User: How can a nanobody cover exposed aromatic and aliphatic side chains while accommodating the acidic loops beside them? That is the problem at this site on a BrnT family toxin from Hyphomicrobiales.

Target: MKRGDIIFEWDEAKRERTRLDRGLDFADAPLFFDGRKIVVIPSPRDGEERWRTIAKIEGAYYALIWMWRGDVLRVISMRRAHAGEERAHRTIHGE

Starting nanobody: QVQLQESGGGLVQPGGSLRLSCAASGTITSTDFLGWYRQAPGKERELVASIFPGDATSYAESVEGRFTISRDNVKNTLYLQMNSLKPEDTAMYYCRDLRRGSWGQGTQVTVSS

Folding the sequences together gives this model.
Amino acid sequence: MKRGDIIFEWDEAKRERTRLDRGLDFADAPLFFDGRKIVVIPSPRDGEERWRTIAKIEGAYYALIWMWRGDVLRVISMRRAHAGEERAHRTIHGE
Amino acid sequence: QVQLQESGGGLVQPGGSLRLSCAASGTITSTDFLGWYRQAPGKERELVASIFPGDATSYAESVEGRFTISRDNVKNTLYLQMNSLKPEDTAMYYCRDLRRGSWGQGTQVTVSS
Repeated sequence: MKRGDIIFEWDEAKRERTRLDRGLDFADAPLFFDGRKIVVIPSPRDGEERWRTIAKIEGAYYALIWMWRGDVLRVISMRRAHAGEERAHRTIHGE
Repeated sequence: QVQLQESGGGLVQPGGSLRLSCAASGTITSTDFLGWYRQAPGKERELVASIFPGDATSYAESVEGRFTISRDNVKNTLYLQMNSLKPEDTAMYYCRDLRRGSWGQGTQVTVSS
């Protein structure tokens, strides 16, 4: 999947599970990078450089966990933001 | 594809300021993912600051409020403004294209006691 010159990838089985369990679709990941206000937190794991992006989408706050795999953006997880993550976004952006 | 060259390092007293520059040979844009890292002797390279699409920024806790990352897409340059420098900030500083994994060659910052 592309947005601008960014290509997105994910595990399709995990995408389907996330849709079923949370009502969220990894195919919406480009919304986190469309120029809207975001908070980005380094989230390294086991020597891998991962990122956590918090965005407000249609009135609610969400978190995207992702990493670069080559020049492809790999979506790892998507969920509703925790209260602390929502507060961070509100605080940083004066909401 | 993007080649990176840091400059602006040097020797500075505690409490001083420096501005690092990173010249890119290719075009950088507001949609690029860029960052500054540092490596002190005997330590692992660590992320210091990063800038993301829409100019969202993130900082290591140790530099929050003292360092500012920015970019100038007309000049193809990434900056790191470093204020209130401490001896603990002494390191080789590198800019990086986060998406492509490219590194600059580094510029030394030394904060003398």

Expert: Every structure and binding effect here is computed rather than measured. Numbering is sequential along each chain, not by antibody convention. Binder Phe33 and Phe52 cover a hydrophobic patch around target Trp66, while binder Arg96 and Arg99 pair with target Glu49 and Asp5. Each mutant is compared with the baseline, the best design so far.

User: What does F33Y/L98M do?

Expert: Predicted binding is greatly reduced. In the baseline, binder Phe33 in CDR1 meets target Ile6, Phe33, Trp66 and Trp68, and Leu98 in CDR3 meets target Trp51. The mutant has no reliable pose. Burying a hydroxyl may be costly, but neither substitution is isolated.

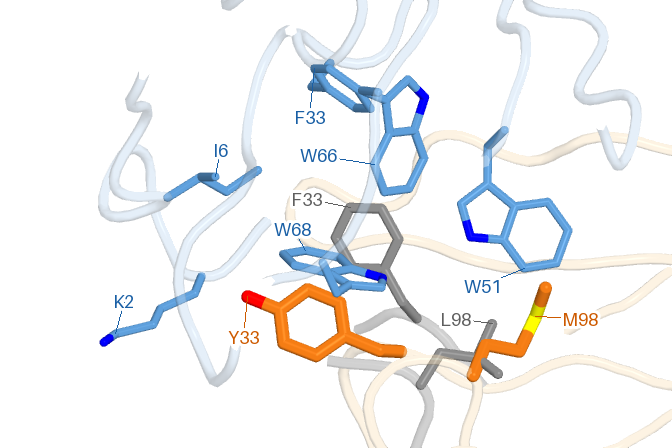
F33Y/L98M near target Phe33, Trp51, Trp66 and Trp68, with old side chains gray, new ones orange and target residues blue. In every panel, a dashed line is a polar contact in that particular model; only those that persist from model to model count as bonds in the text.

User: And S58G/R99F?

Expert: It ranks far lower and cannot be placed confidently. It removes both the CDR2 hydroxyl that bonds to target Val40's backbone and the CDR3 charge that pairs with target Asp5.

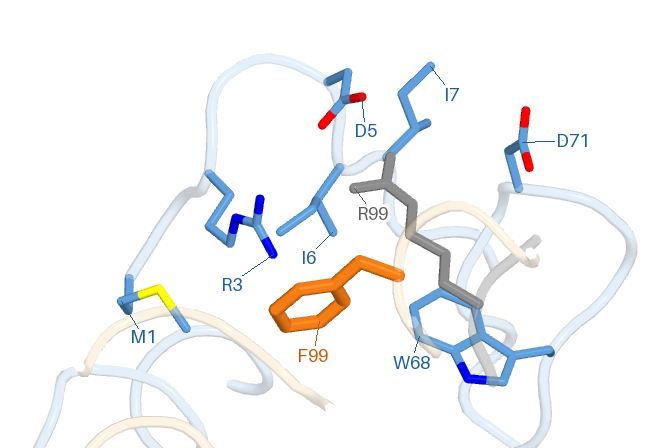
R99F beside target Asp5, Trp68 and Asp71.

User: What about L98F alone?

Expert: Predicted binding is reduced. Phenylalanine rests against target Trp51 as leucine does, so the contacts leave the drop unexplained.

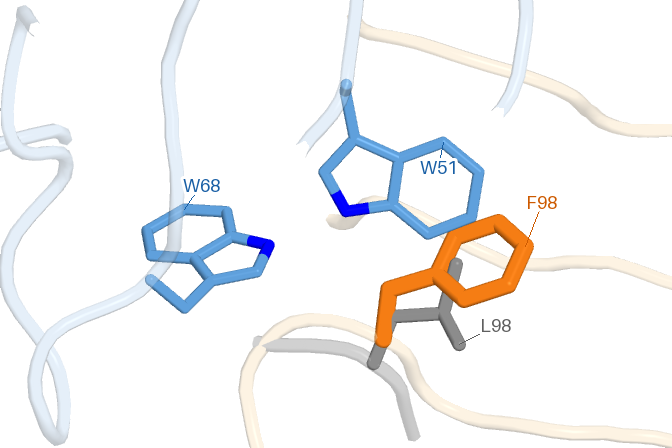
L98F with target Trp51 and Trp68.

User: How does P53M fare?

Expert: It ranks lower. Methionine in CDR2 reaches target Phe33, which proline only grazes, but binder Phe33 trades target Ile6 and Phe33 for Val40 and Trp51. Proline may help hold the neighbouring aromatics in place.

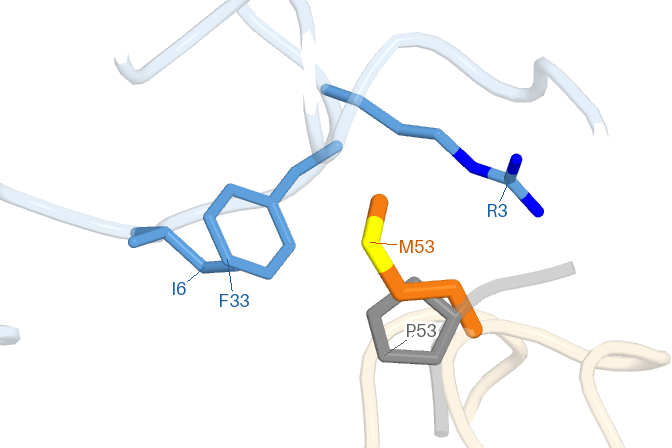
P53M near target Ile6 and Phe33.

User: And S50F/R99W?

Expert: Predicted binding falls sharply, leaving no dependable pose. Binder Ser50 in CDR2 only brushes target Trp51, and a ring there might crowd the interface, while tryptophan cannot keep Arg99's salt bridge.

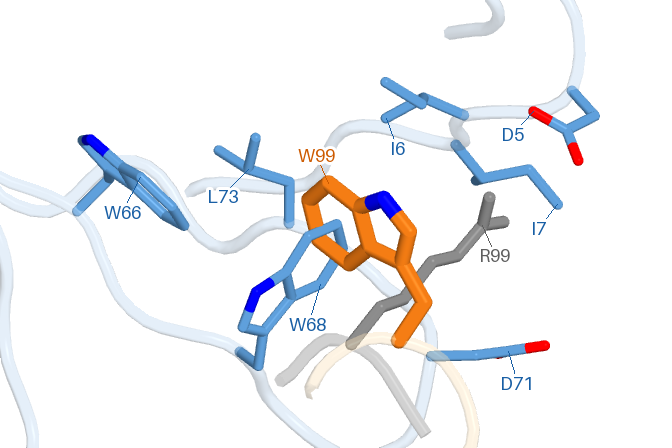
R99W overlaid on the baseline pose, near target Asp5, Trp68 and Asp71.

User: What happens with S58G/L98T?

Expert: This mutant is predicted to bind more weakly. Threonine keeps contact with target Trp51 and adds a hydrogen bond to Trp68, but glycine loses the bond to target Val40, which may outweigh that gain.

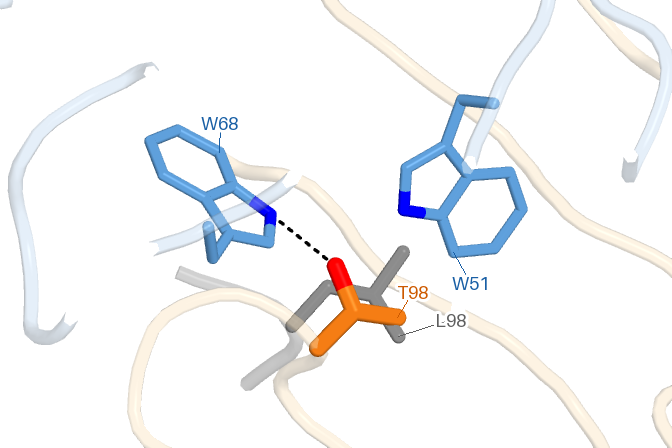
L98T beside target Trp51 and Trp68.

User: And S58N/R96K?

Expert: Predicted binding is improved, and both substitutions enter the baseline. Asparagine retains the hydrogen bond to target Val40's backbone and also reaches Pro42. Lysine in CDR3 preserves the salt bridge to target Glu49. The added packing may help, though the two effects are not separated.

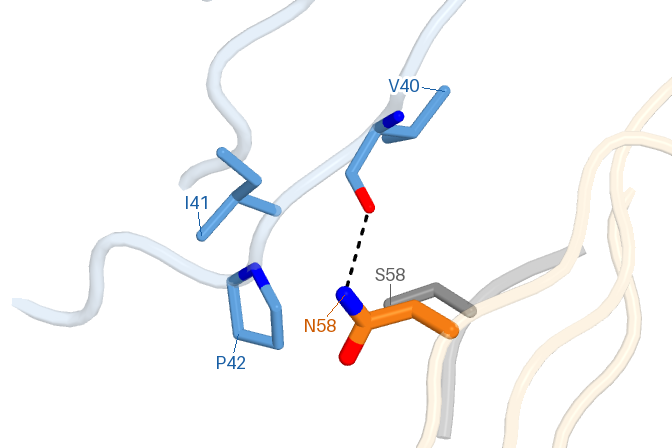
S58N with target Val40, Ile41 and Pro42.

User: What does L98Q/R99G do?

Expert: It ranks higher and becomes the baseline. Binder residue 98 moves from target Trp51 to Trp68, while glycine gives up arginine's bonds to target Asp5 and Asp71. Binder Tyr37 and Lys96 also lose their bonds to target Glu49. However, binder Phe33, Pro53 and Asn58 gain packing against target Leu73, Phe33 and Trp51, respectively. A more flexible CDR3 may let the hydrophobic surfaces settle together.

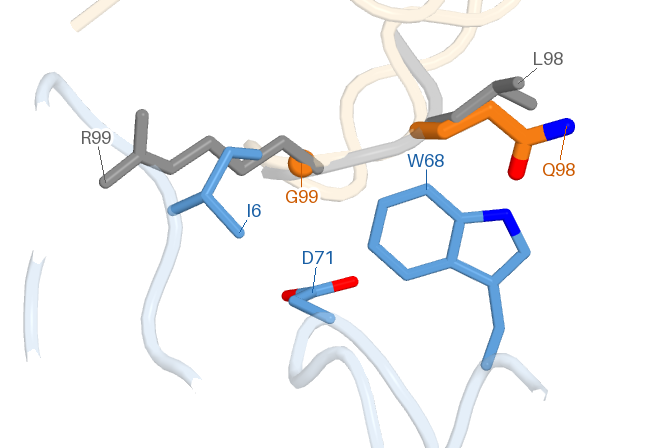
L98Q/R99G near target Ile6, Trp68 and Asp71, with the old binder overlaid on the new pose.

User: How about A56S/R100H?

Expert: Predicted binding is essentially unchanged, so the baseline stays. Serine in CDR2 replaces packing against target Ile38 with a hydrogen bond to its backbone. Histidine in CDR3 still touches target Asp5 but loses the salt bridge, while binder Lys96 gains one to target Asp71. These exchanges may cancel.

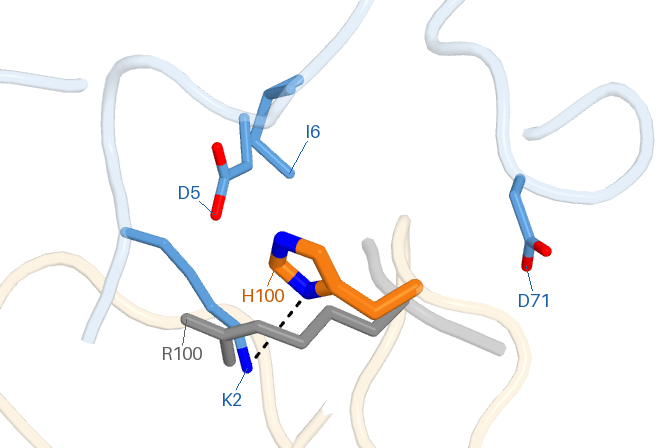
R100H near target Asp5 and Asp71.

User: And F33I/G54D?

Expert: It ranks much lower, without a trustworthy pose. Isoleucine removes the ring from the hydrophobic patch, and aspartate adds bulk and charge where CDR2 skims target Gly35 and Arg36. Either could be responsible.

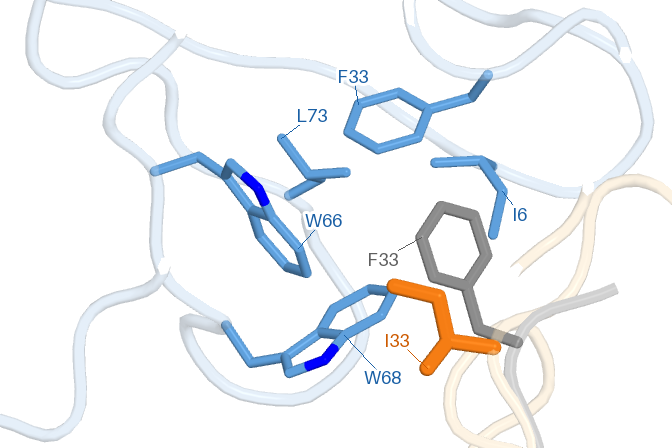
F33I overlaid on the baseline pose, among target Phe33, Trp66, Trp68 and Leu73.

User: What of F33M/R100D?

Expert: Predicted binding is greatly reduced. Methionine keeps the aromatic partners but loses target Ile6 and Leu73. Aspartate forfeits the salt bridge to target Asp5 and lies near Asp71, where repulsion is plausible. The pose shifts, pairing binder Asp32 with target Arg3.

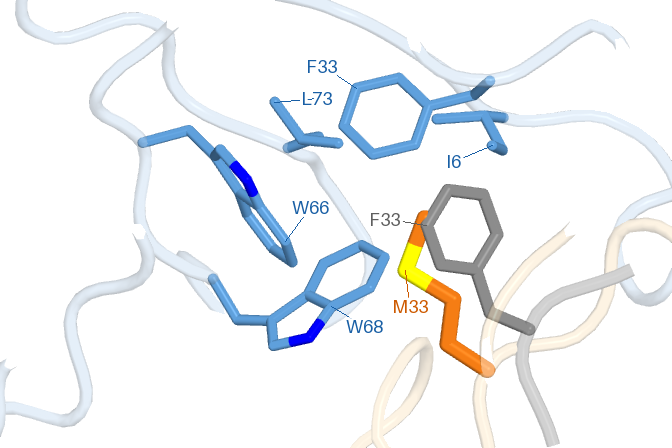
F33M among target Ile6, Phe33, Trp66, Trp68 and Leu73.

User: And F52Y/G101Q?

Expert: This pair ranks far lower, and its placement is uncertain. Binder Phe52 in CDR2 lies against target Val40, Trp51 and Trp66, where a hydroxyl may fit poorly. Glutamine could also disturb CDR3, where Gly101 grazes target Asp71.

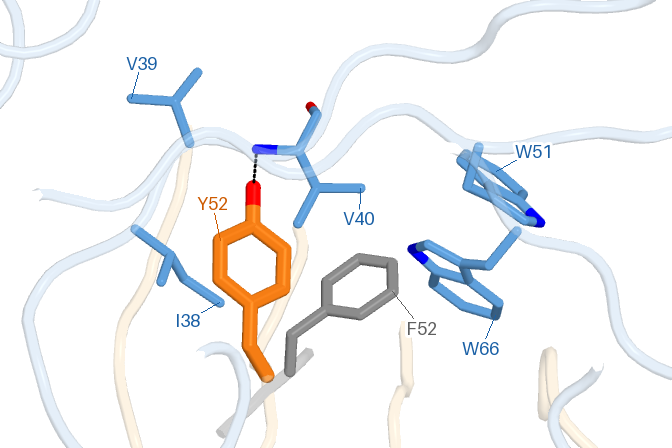
F52Y beside target Val40, Trp51 and Trp66.

User: What does T31N/Q98I give?

Expert: Much weaker predicted binding, with no reliable structure to explain it. In the baseline, Thr31 in CDR1 lightly touches target residues 33 to 35, and binder Gln98 rests on target Trp68. Branched, nonpolar isoleucine may suit that acidic edge poorly.

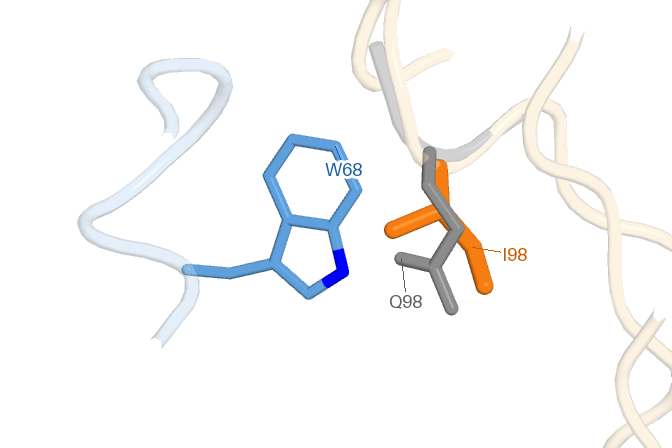
Q98I overlaid on the baseline pose, beside target Trp68.

User: And F52G alone?

Expert: Predicted binding drops steeply, and no convincing pose emerges. Glycine leaves nothing to cover target Val40, Trp51 and Trp66, suggesting that the ring is an anchor.

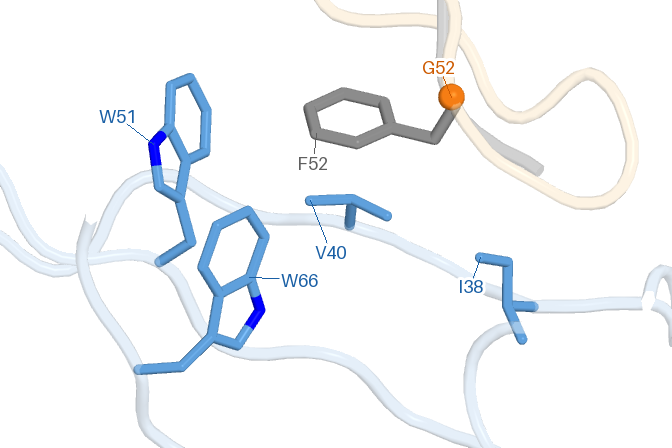
F52G overlaid on the baseline pose, near target Val40, Trp51 and Trp66.

User: How does Q98R fare?

Expert: It is predicted to bind more tightly and becomes the baseline. Arginine keeps glutamine's contact with target Trp68, adding salt bridges to Glu49 and Asp71 and a hydrogen bond to Gly70's backbone. Its long stem and charged tip seem to suit this aromatic and acidic junction. Binder Tyr37 also regains its bond to target Glu49, and binder Lys96 pairs with target Asp71.

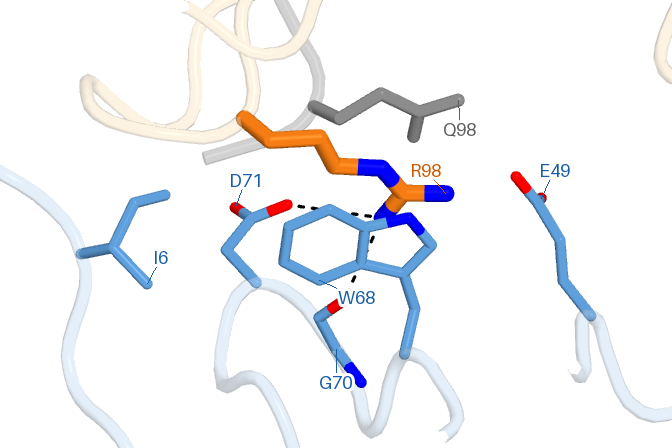
Q98R among target Glu49, Trp68, Gly70 and Asp71.

User: And F52M/P53G?

Expert: It ranks far lower and cannot be positioned reliably. The binder loses both the ring covering target Val40, Trp51 and Trp66 and the proline against target Phe33, perhaps leaving CDR2 too flexible.

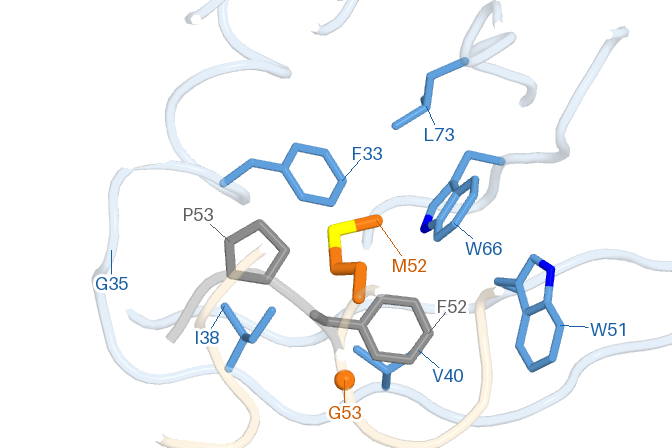
F52M/P53G near target Phe33, Val40, Trp51 and Trp66.

User: Which design ranks highest overall?

Expert: The one carrying S58N/R96K/L98R/R99G, which ranks far above the start and has a confidently predicted interface.

Its sequence: QVQLQESGGGLVQPGGSLRLSCAASGTITSTDFLGWYRQAPGKERELVASIFPGDATNYAESVEGRFTISRDNVKNTLYLQMNSLKPEDTAMYYCKDRGRGSWGQGTQVTVSS

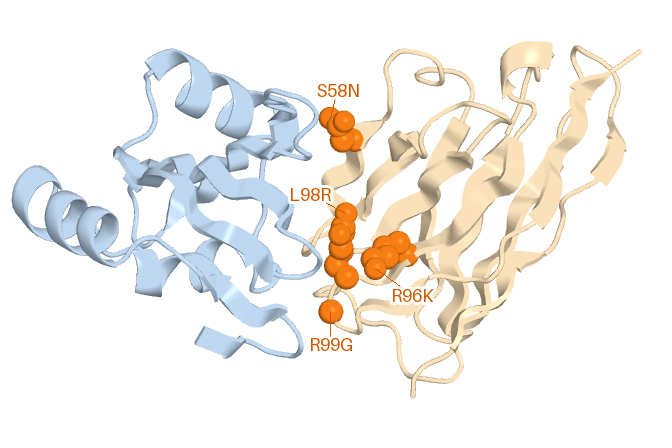
The final complex, with target pale blue, binder pale orange and side chains that differ from the start as orange spheres.

User: What does this target want from a binder?

Expert: The predictions favor phenylalanines at binder positions 33 and 52 over the hydrophobic patch, supported by Pro53 and by Asn58 against target Pro42 and Trp51. At the acidic edge, they favor positive side chains: Arg98 reaching target Glu49 and Asp71 has the clearest support, accompanied by binder Lys96 and Arg100, with glycine at 99. Framework Tyr37 and Leu47 complete the contact around target Glu49.

They argue against glycine at 52, methionine at 53 and phenylalanine at 98. Replacing binder Phe33, or introducing tyrosine or methionine at 52, glycine at 58, aromatics at 99 or aspartate at 100, also looks unfavorable, though that evidence comes only from paired substitutions.